Designing a nanobody against a bacterial sigma-70 factor

The surface this nanobody covers is a helical face of a bacterial RNA polymerase sigma-70 factor, where aromatic and aliphatic side chains lie among acidic and basic ones. The target sequence may represent just one domain of the protein.

Target: MNKQITFIDIVKRHRGILYKVITMYCTNDDDKKDLEQEILIQIWKSLSSYNDSYAITTWLYRISMNVAISHYRKTFKKKVTLYD

Starting nanobody: QVQLVESGGGLVQAGGSLRLACIASGRIFGRDAMAWFRQAPGKEREFVAAITSRGGSRYYGESVKGRFTISRDNAKNTVYLQMNRLKPEDTAVYFCAAFLRLLGTDSQISPEVFWGQGTQVTVSS

Residues are numbered sequentially along each chain, without an antibody numbering scheme. All structures here, and all judgments of whether binding rises, falls or holds, come from computation rather than measurement. Each round mutates the incumbent, the best nanobody so far, and only an improvement replaces it.

Round 1. Ser57Thr alters a CDR2 serine that touches and hydrogen-bonds to the target's Glu38. Predicted binding is unaffected. Threonine keeps both interactions and adds a hydrogen bond to the target's Lys74. Keeping the hydroxyl probably makes this an even exchange, and the extra bond brings no evident benefit.

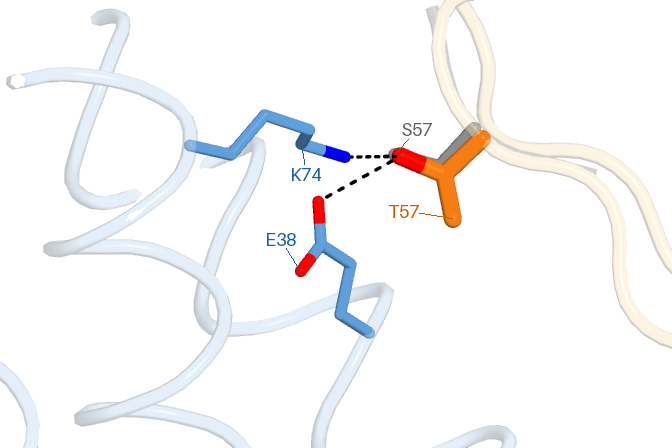
Ser57Thr beside the target's Glu38 and Lys74, with the old side chain gray, the new one orange and target residues blue. The close-ups each come from a single predicted structure, whose polar contacts are dashed; only those that persist from model to model count as bonds in the text.

Round 2. Tyr59Trp and Pro111Arg come together. In CDR2, Tyr59 lies against the target's Glu38 and Ile41 and hydrogen-bonds to Glu38; in CDR3, Pro111 rests on the target's Lys12. The modelled complex appears less stable than the incumbent's. Tryptophan keeps the packing but loses the hydrogen bond, while arginine finds no lasting partner, perhaps repelled by the lysine. Either could be responsible.

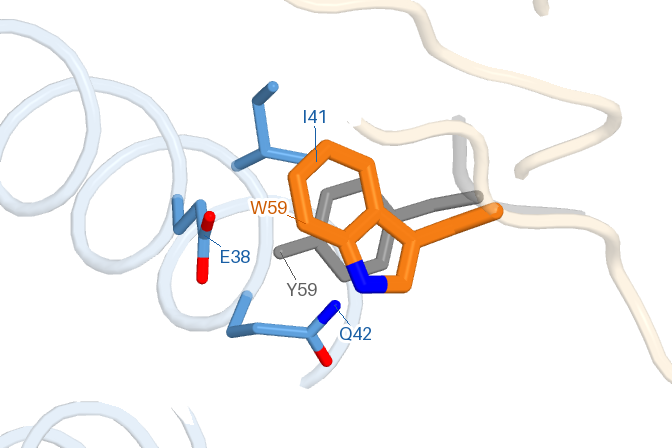
Tyr59Trp with the target's Glu38, Ile41 and Gln42.

Round 3. Leu102Glu puts a charge in place of a CDR3 leucine that contacts the target's Val11 and Leu40. The computed verdict is neutral. Glutamate leaves that hydrophobic patch and lies against the target's Lys33, which may be a compatible enough neighbor to offset the loss.

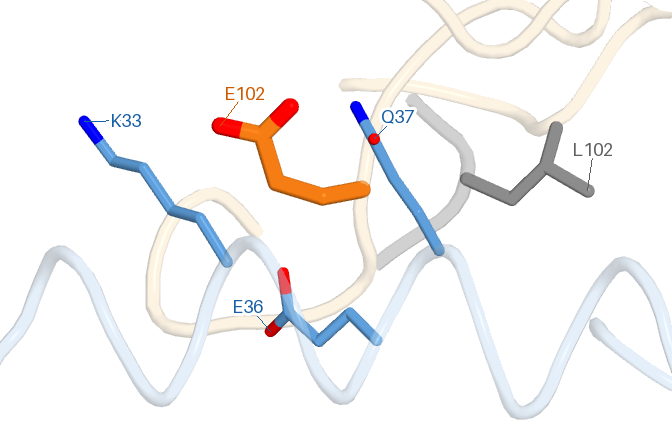
Leu102Glu near the target's Lys33, Glu36 and Gln37, with the old binder laid onto the new pose.

Round 4. Arg54Lys changes a CDR2 residue that forms salt bridges with the target's Asp30 and Asp34, and Arg101Lys changes a CDR3 residue that only grazes the target's Glu36. The pair leaves predicted binding as it was. Lys54 hardly reaches the aspartates, and Lys101 just brushes Glu36 and Leu40. The salt bridges seem to be worth little, as is common where water competes for charged groups.

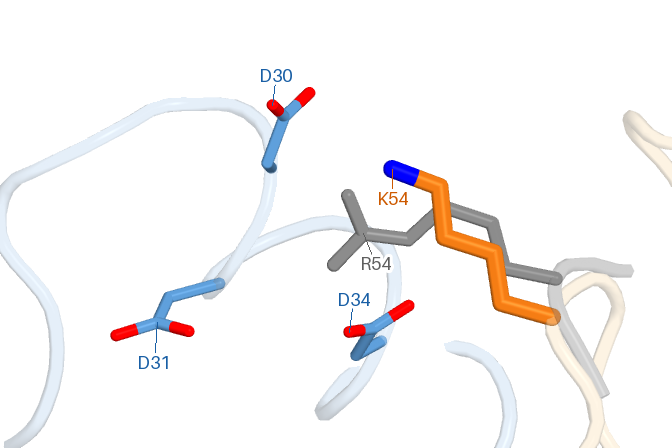
Arg54Lys with the target's Asp30, Asp31 and Asp34.

Round 5. Arg101Trp and Pro111Asp replace the arginine near the target's Glu36 and the proline on its Lys12. Expected binding moves in neither direction. Tryptophan spreads over the target's Val11, Lys12, Arg15, Glu36 and Leu40, and aspartate forms a salt bridge with Lys12. However, the binder's Leu102 loses Leu40, so the tryptophan may partly be taking over surface that was already covered.

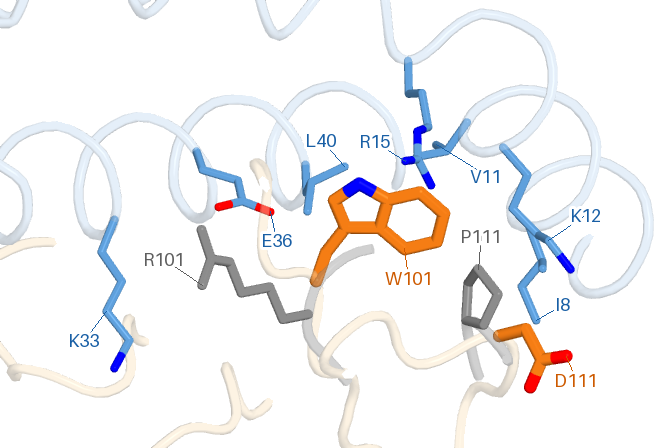
Arg101Trp and Pro111Asp among target residues including Val11, Lys12, Arg15, Glu36 and Leu40.

Round 6. Phe99Leu and Leu103Phe exchange side chain types within CDR3. Phe99 sits on the target's Ile41 and Trp44, while Leu103 touches its Arg15, Leu18 and Glu36, with a backbone hydrogen bond to Glu36. The pair is predicted to be beneficial, and both mutations enter the incumbent. Leu99 nestles against the target's Phe7, Leu40 and Trp44. Phe103 keeps Leu18 and the Glu36 interactions and reaches Tyr19 and Ile22. A better hydrophobic fit plausibly outweighs the loss of the binder's Tyr59 hydrogen bond to Glu38, though neither mutation can be credited alone.

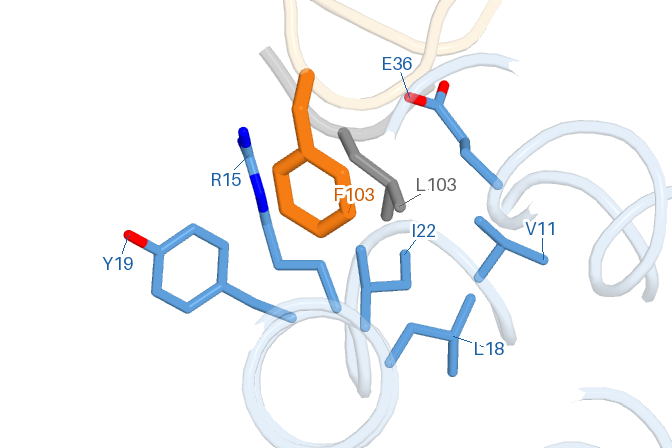
Leu103Phe with target residues including Leu18, Tyr19, Ile22 and Glu36.

Round 7. Here Ile51Val and Ser110Lys are examined. Ile51 in CDR2 skims the target's Ile41, and Ser110 in CDR3 has no consistent target contact. Modelled binding is unchanged. Valine stays just as marginal and lysine finds no partner, as might be expected at the fringe of an interface.

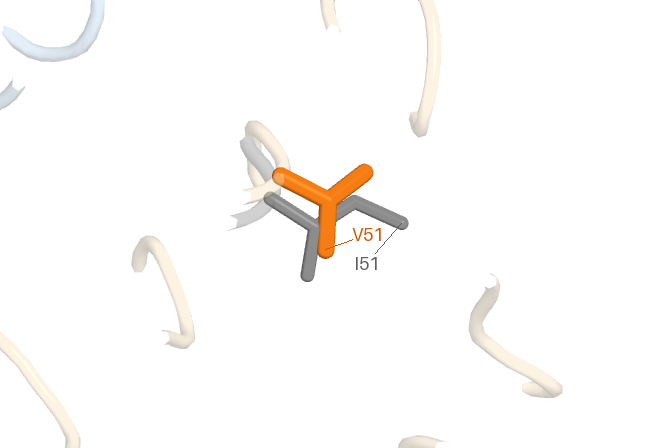
Ile51Val, with no target residue close enough to be drawn.

Round 8. Arg54Asp reverses the charge of a residue that now touches the target's Asp34 and forms a salt bridge with it. The predicted complex appears as stable as the incumbent's. Aspartate sits near a like charge, and the binder's Ser57 and Tyr59 stop packing against the target's Glu38. A new salt bridge from the binder's Arg101 to the target's Glu36 may compensate, but position 54 again looks tolerant.

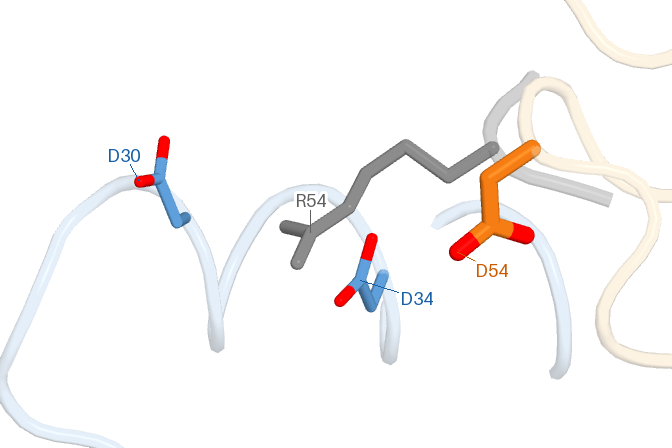
Arg54Asp with the target's Asp30 and Asp34.

Round 9. Thr52Glu changes a CDR2 threonine in faint contact with the target's Gln37, Glu38 and Ile41, while Leu99Phe restores the ring beside its Phe7, Leu40 and Trp44. The computed verdict is a large loss. Phe99 keeps the leucine's partners, but Glu52 brings negative charge close to Glu38. The binder's Ser57 loses its hold on Glu38, and its framework Trp115 comes off Trp44. Repulsion is a likely contributor, although the reversion may also cost something.

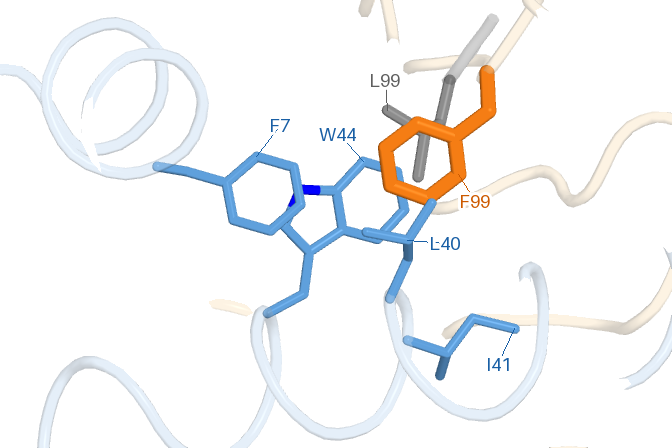
Leu99Phe with the target's Phe7, Leu40, Ile41 and Trp44.

Round 10. Ser53Leu replaces a CDR2 serine that hydrogen-bonds to the target's Gln37 through both side chain and backbone. Phe103Tyr adds a hydroxyl to the ring lying on the target's Leu18, Tyr19, Ile22 and Glu36. Together they reduce predicted binding. Leu53 keeps only the backbone bond. Tyr103 leaves its patch and merely grazes the target's Lys33, and the binder's Leu102 loses a backbone bond to Glu36. The missing serine hydroxyl and the displaced ring are both plausible causes.

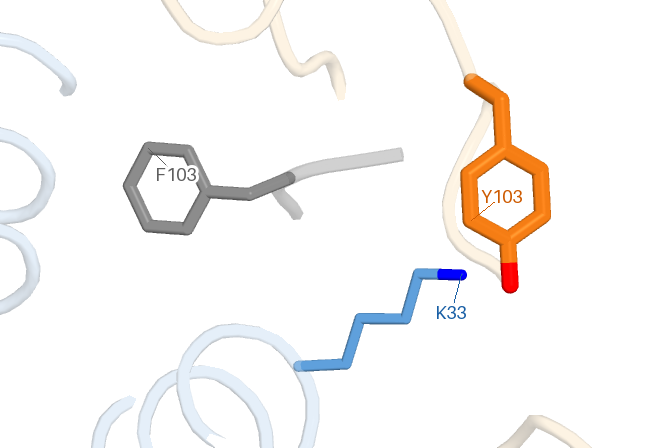
Phe103Tyr near the target's Lys33, with the old binder laid onto the new pose.

Round 11. Arg54Ala removes the side chain paired with the target's Asp34, and Phe103Ile removes the ring from the patch around its Leu18. Predicted binding goes neither up nor down. Both new residues lack steady target contacts, but the binder's Thr105 and Ser107 make backbone hydrogen bonds to the target's Tyr19 and Arg15, respectively, and Ser107 also leans on Tyr19. CDR3 seems to have another way to hold this region, so Phe103 is not indispensable.

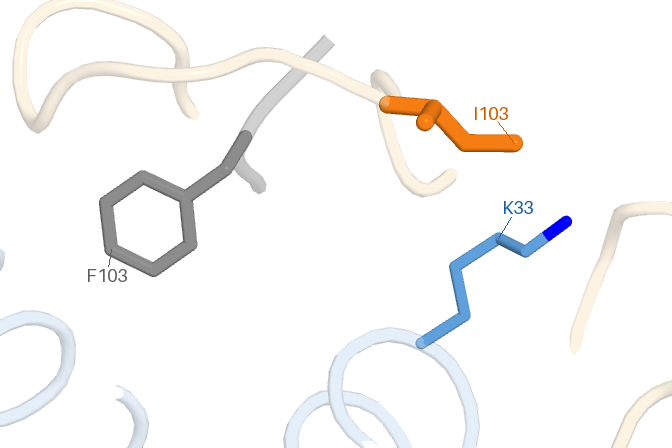
Phe103Ile and the target's Lys33, with the old binder laid onto the new pose.

Round 12. Asp32Asn neutralizes a CDR1 residue that hardly touches the target's Gln37, and Ile51Val again trims the side chain near its Ile41. For modelled binding, the pair is neutral. Both contacts remain faint, and removing the charge at position 32 does not appear to be enough to matter.

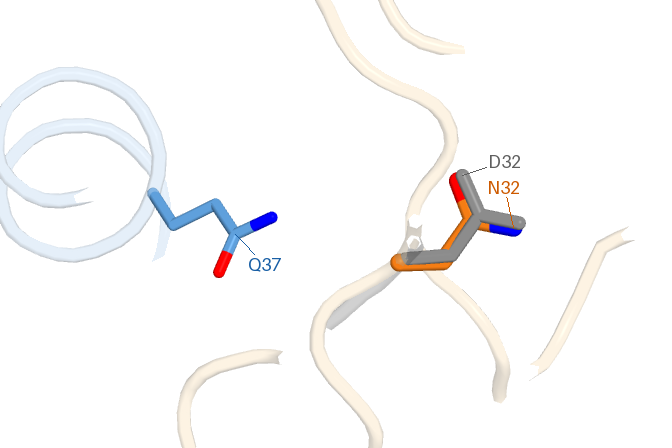
Asp32Asn near the target's Gln37.

Round 13. Here Arg54Ser and Ser57Ile are examined, affecting the salt bridge to the target's Asp34 and the hydrogen bond to its Glu38. Predicted binding is diminished. Ser54 scarcely reaches Asp34, and Ile57 touches Glu38 without bonding to it; a salt bridge from the binder's Arg101 to the target's Glu36 also appears. Since position 54 has tolerated lysine, aspartate and alanine, suspicion falls on putting a branched hydrocarbon against a carboxylate at 57.

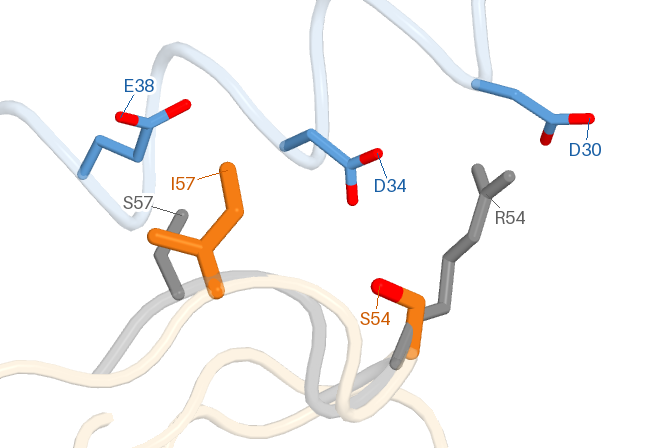
Ser57Ile and Arg54Ser with the target's Asp30, Asp34 and Glu38.

Round 14. Ala33Leu enlarges a CDR1 residue resting on the target's Gln37 and Ile41, and Thr52His enlarges the threonine skimming Gln37, Glu38 and Ile41. The computed complex appears less stable than the incumbent's. Leu33 additionally reaches the target's Trp44, while His52 contacts Asp34 and hydrogen-bonds to Gln37. Yet the binder's Ser57 and Tyr59 both lose Glu38, suggesting that the added bulk pushes CDR2 out of place.

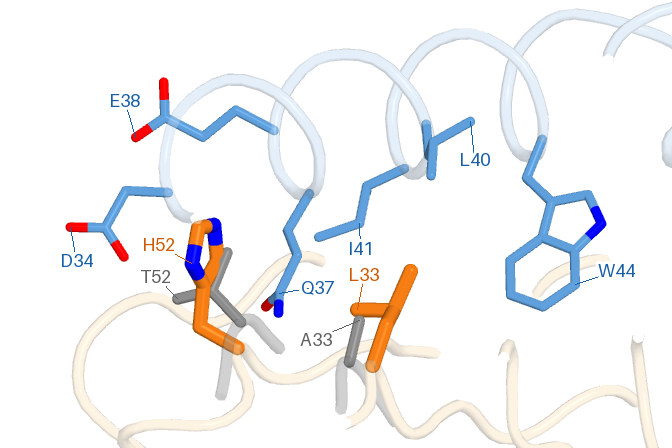
Thr52His and Ala33Leu with target residues including Asp34, Gln37, Glu38, Ile41 and Trp44.

Round 15. Asp32Leu, on its own, makes the CDR1 residue at the edge of the target's Gln37 hydrophobic. The predicted verdict is a gain, and Leu32 joins the incumbent. Leucine touches Gln37 just as faintly, so the contacts do not explain this. Since asparagine brought no gain, an effect of leucine on the loop's own packing seems likelier than simple charge removal.

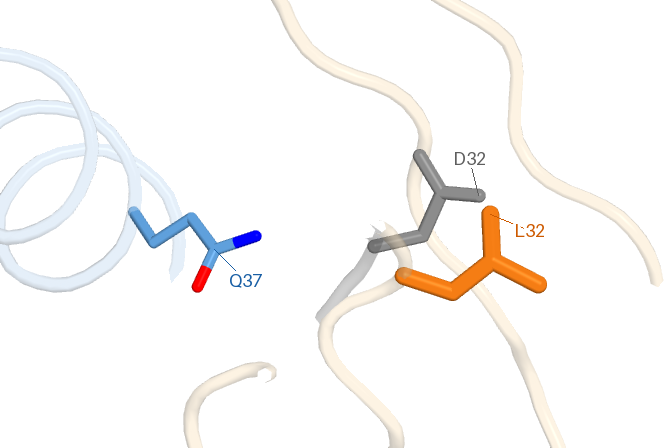
Asp32Leu near the target's Gln37.

Round 16. Tyr59Arg replaces the ring lying on the target's Glu38 and Ile41, and Leu100Ser changes a CDR3 residue with no regular target contact. The pair boosts predicted binding, and both mutations are carried forward. Arg59 keeps Ile41 and hydrogen-bonds to the target's Gln42, while Ser100 stays out of contact. The binder's Ala33 and Trp115 lose Ile41 and Trp44, respectively. Arginine's long stem and polar tip may suit this mixed surface, but serine could equally be helping through the loop's shape.

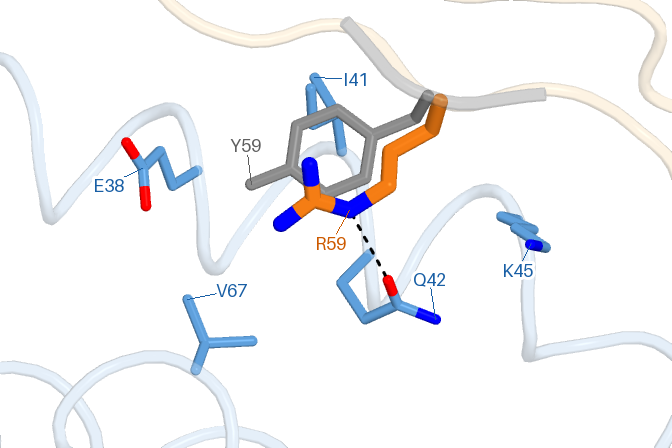
Tyr59Arg with target residues including Glu38, Ile41 and Gln42.

Round 17. Ala50Ser adds a hydroxyl to a CDR2 residue against the target's Ile41, and Ser53Asp replaces the serine bonded to its Gln37. Expected binding heads sharply downward. Ser50 still touches Ile41. Asp53 retains the backbone bond to Gln37 but loses the side-chain bond and sits near the target's negative Asp34. Despite some added CDR3 contact, the binder's Arg31 loses Gln37 and its Arg59 loses Ile41. Charge repulsion and a polar group against a hydrophobic residue could both contribute.

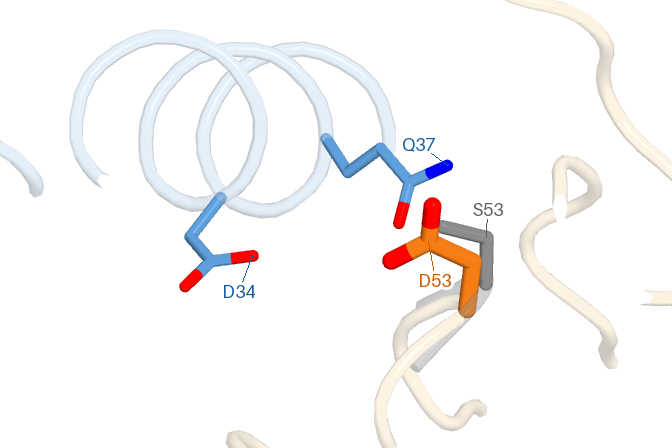
Ser53Asp with the target's Asp34 and Gln37.

Round 18. Arg59Tyr reverts the residue contacting the target's Ile41 and Gln42, and Pro111Leu replaces the proline on its Lys12. For predicted binding, the pair is neutral. Tyrosine returns to Glu38 and Ile41, while leucine touches the target's Val11 and makes a backbone hydrogen bond to Lys12. The binder's Ala33, Arg54 and Trp115 regain earlier contacts. Either these changes offset the loss of arginine, or Ser100 supplied much of the gain in round 16.

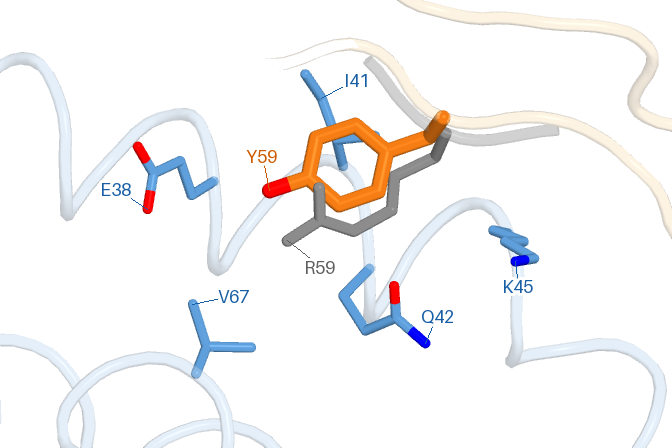
Arg59Tyr with target residues including Glu38, Ile41 and Gln42.

The best design overall is the incumbent from round 16, carrying Asp32Leu, Tyr59Arg, Phe99Leu, Leu100Ser and Leu103Phe. Its predicted binding is far better than the starting nanobody's, and its interface is modelled with confidence.

Final nanobody: QVQLVESGGGLVQAGGSLRLACIASGRIFGRLAMAWFRQAPGKEREFVAAITSRGGSRRYGESVKGRFTISRDNAKNTVYLQMNRLKPEDTAVYFCAALSRLFGTDSQISPEVFWGQGTQVTVSS

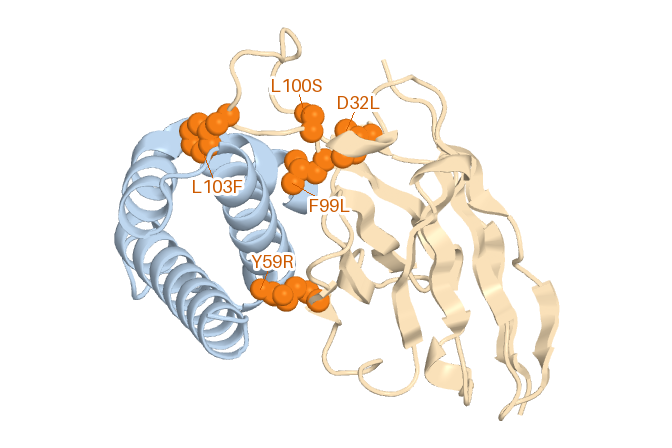
The whole final complex, with the target pale blue, the binder pale orange and side chains that differ from the start shown as orange spheres.

The predictions favor a binder that covers the target's Phe7, Leu40, Ile41 and Trp44 with well-fitted hydrophobic side chains. Here those come from Leu99, Val113, Ala50 and the framework's Phe37 and Phe47. The binder's Leu102 and Phe103 extend coverage toward the target's Val11, Leu18, Tyr19 and Ile22 and make backbone bonds to Glu36, though this part of CDR3 can accept other arrangements.

Along the target's Gln37 and Glu38, the predictions favor small, uncharged, hydroxyl-bearing binder residues: threonine at 52, serine at 53, and serine or threonine at 57. Position 59 accommodates arginine or tyrosine against the target's Ile41. Leucine is favored at 32, and serine at 100 may help, although neither makes appreciable contact.

The changes to avoid, all seen in paired mutations, are acids at binder positions 52 and 53 near the target's Glu38 and Asp34, extra bulk at 33 and 52, and hydrophobic replacements for the serines at 53 and 57. Salt bridges from positions 54 and 111 appear optional, and added contacts alone are a poor guide to predicted binding.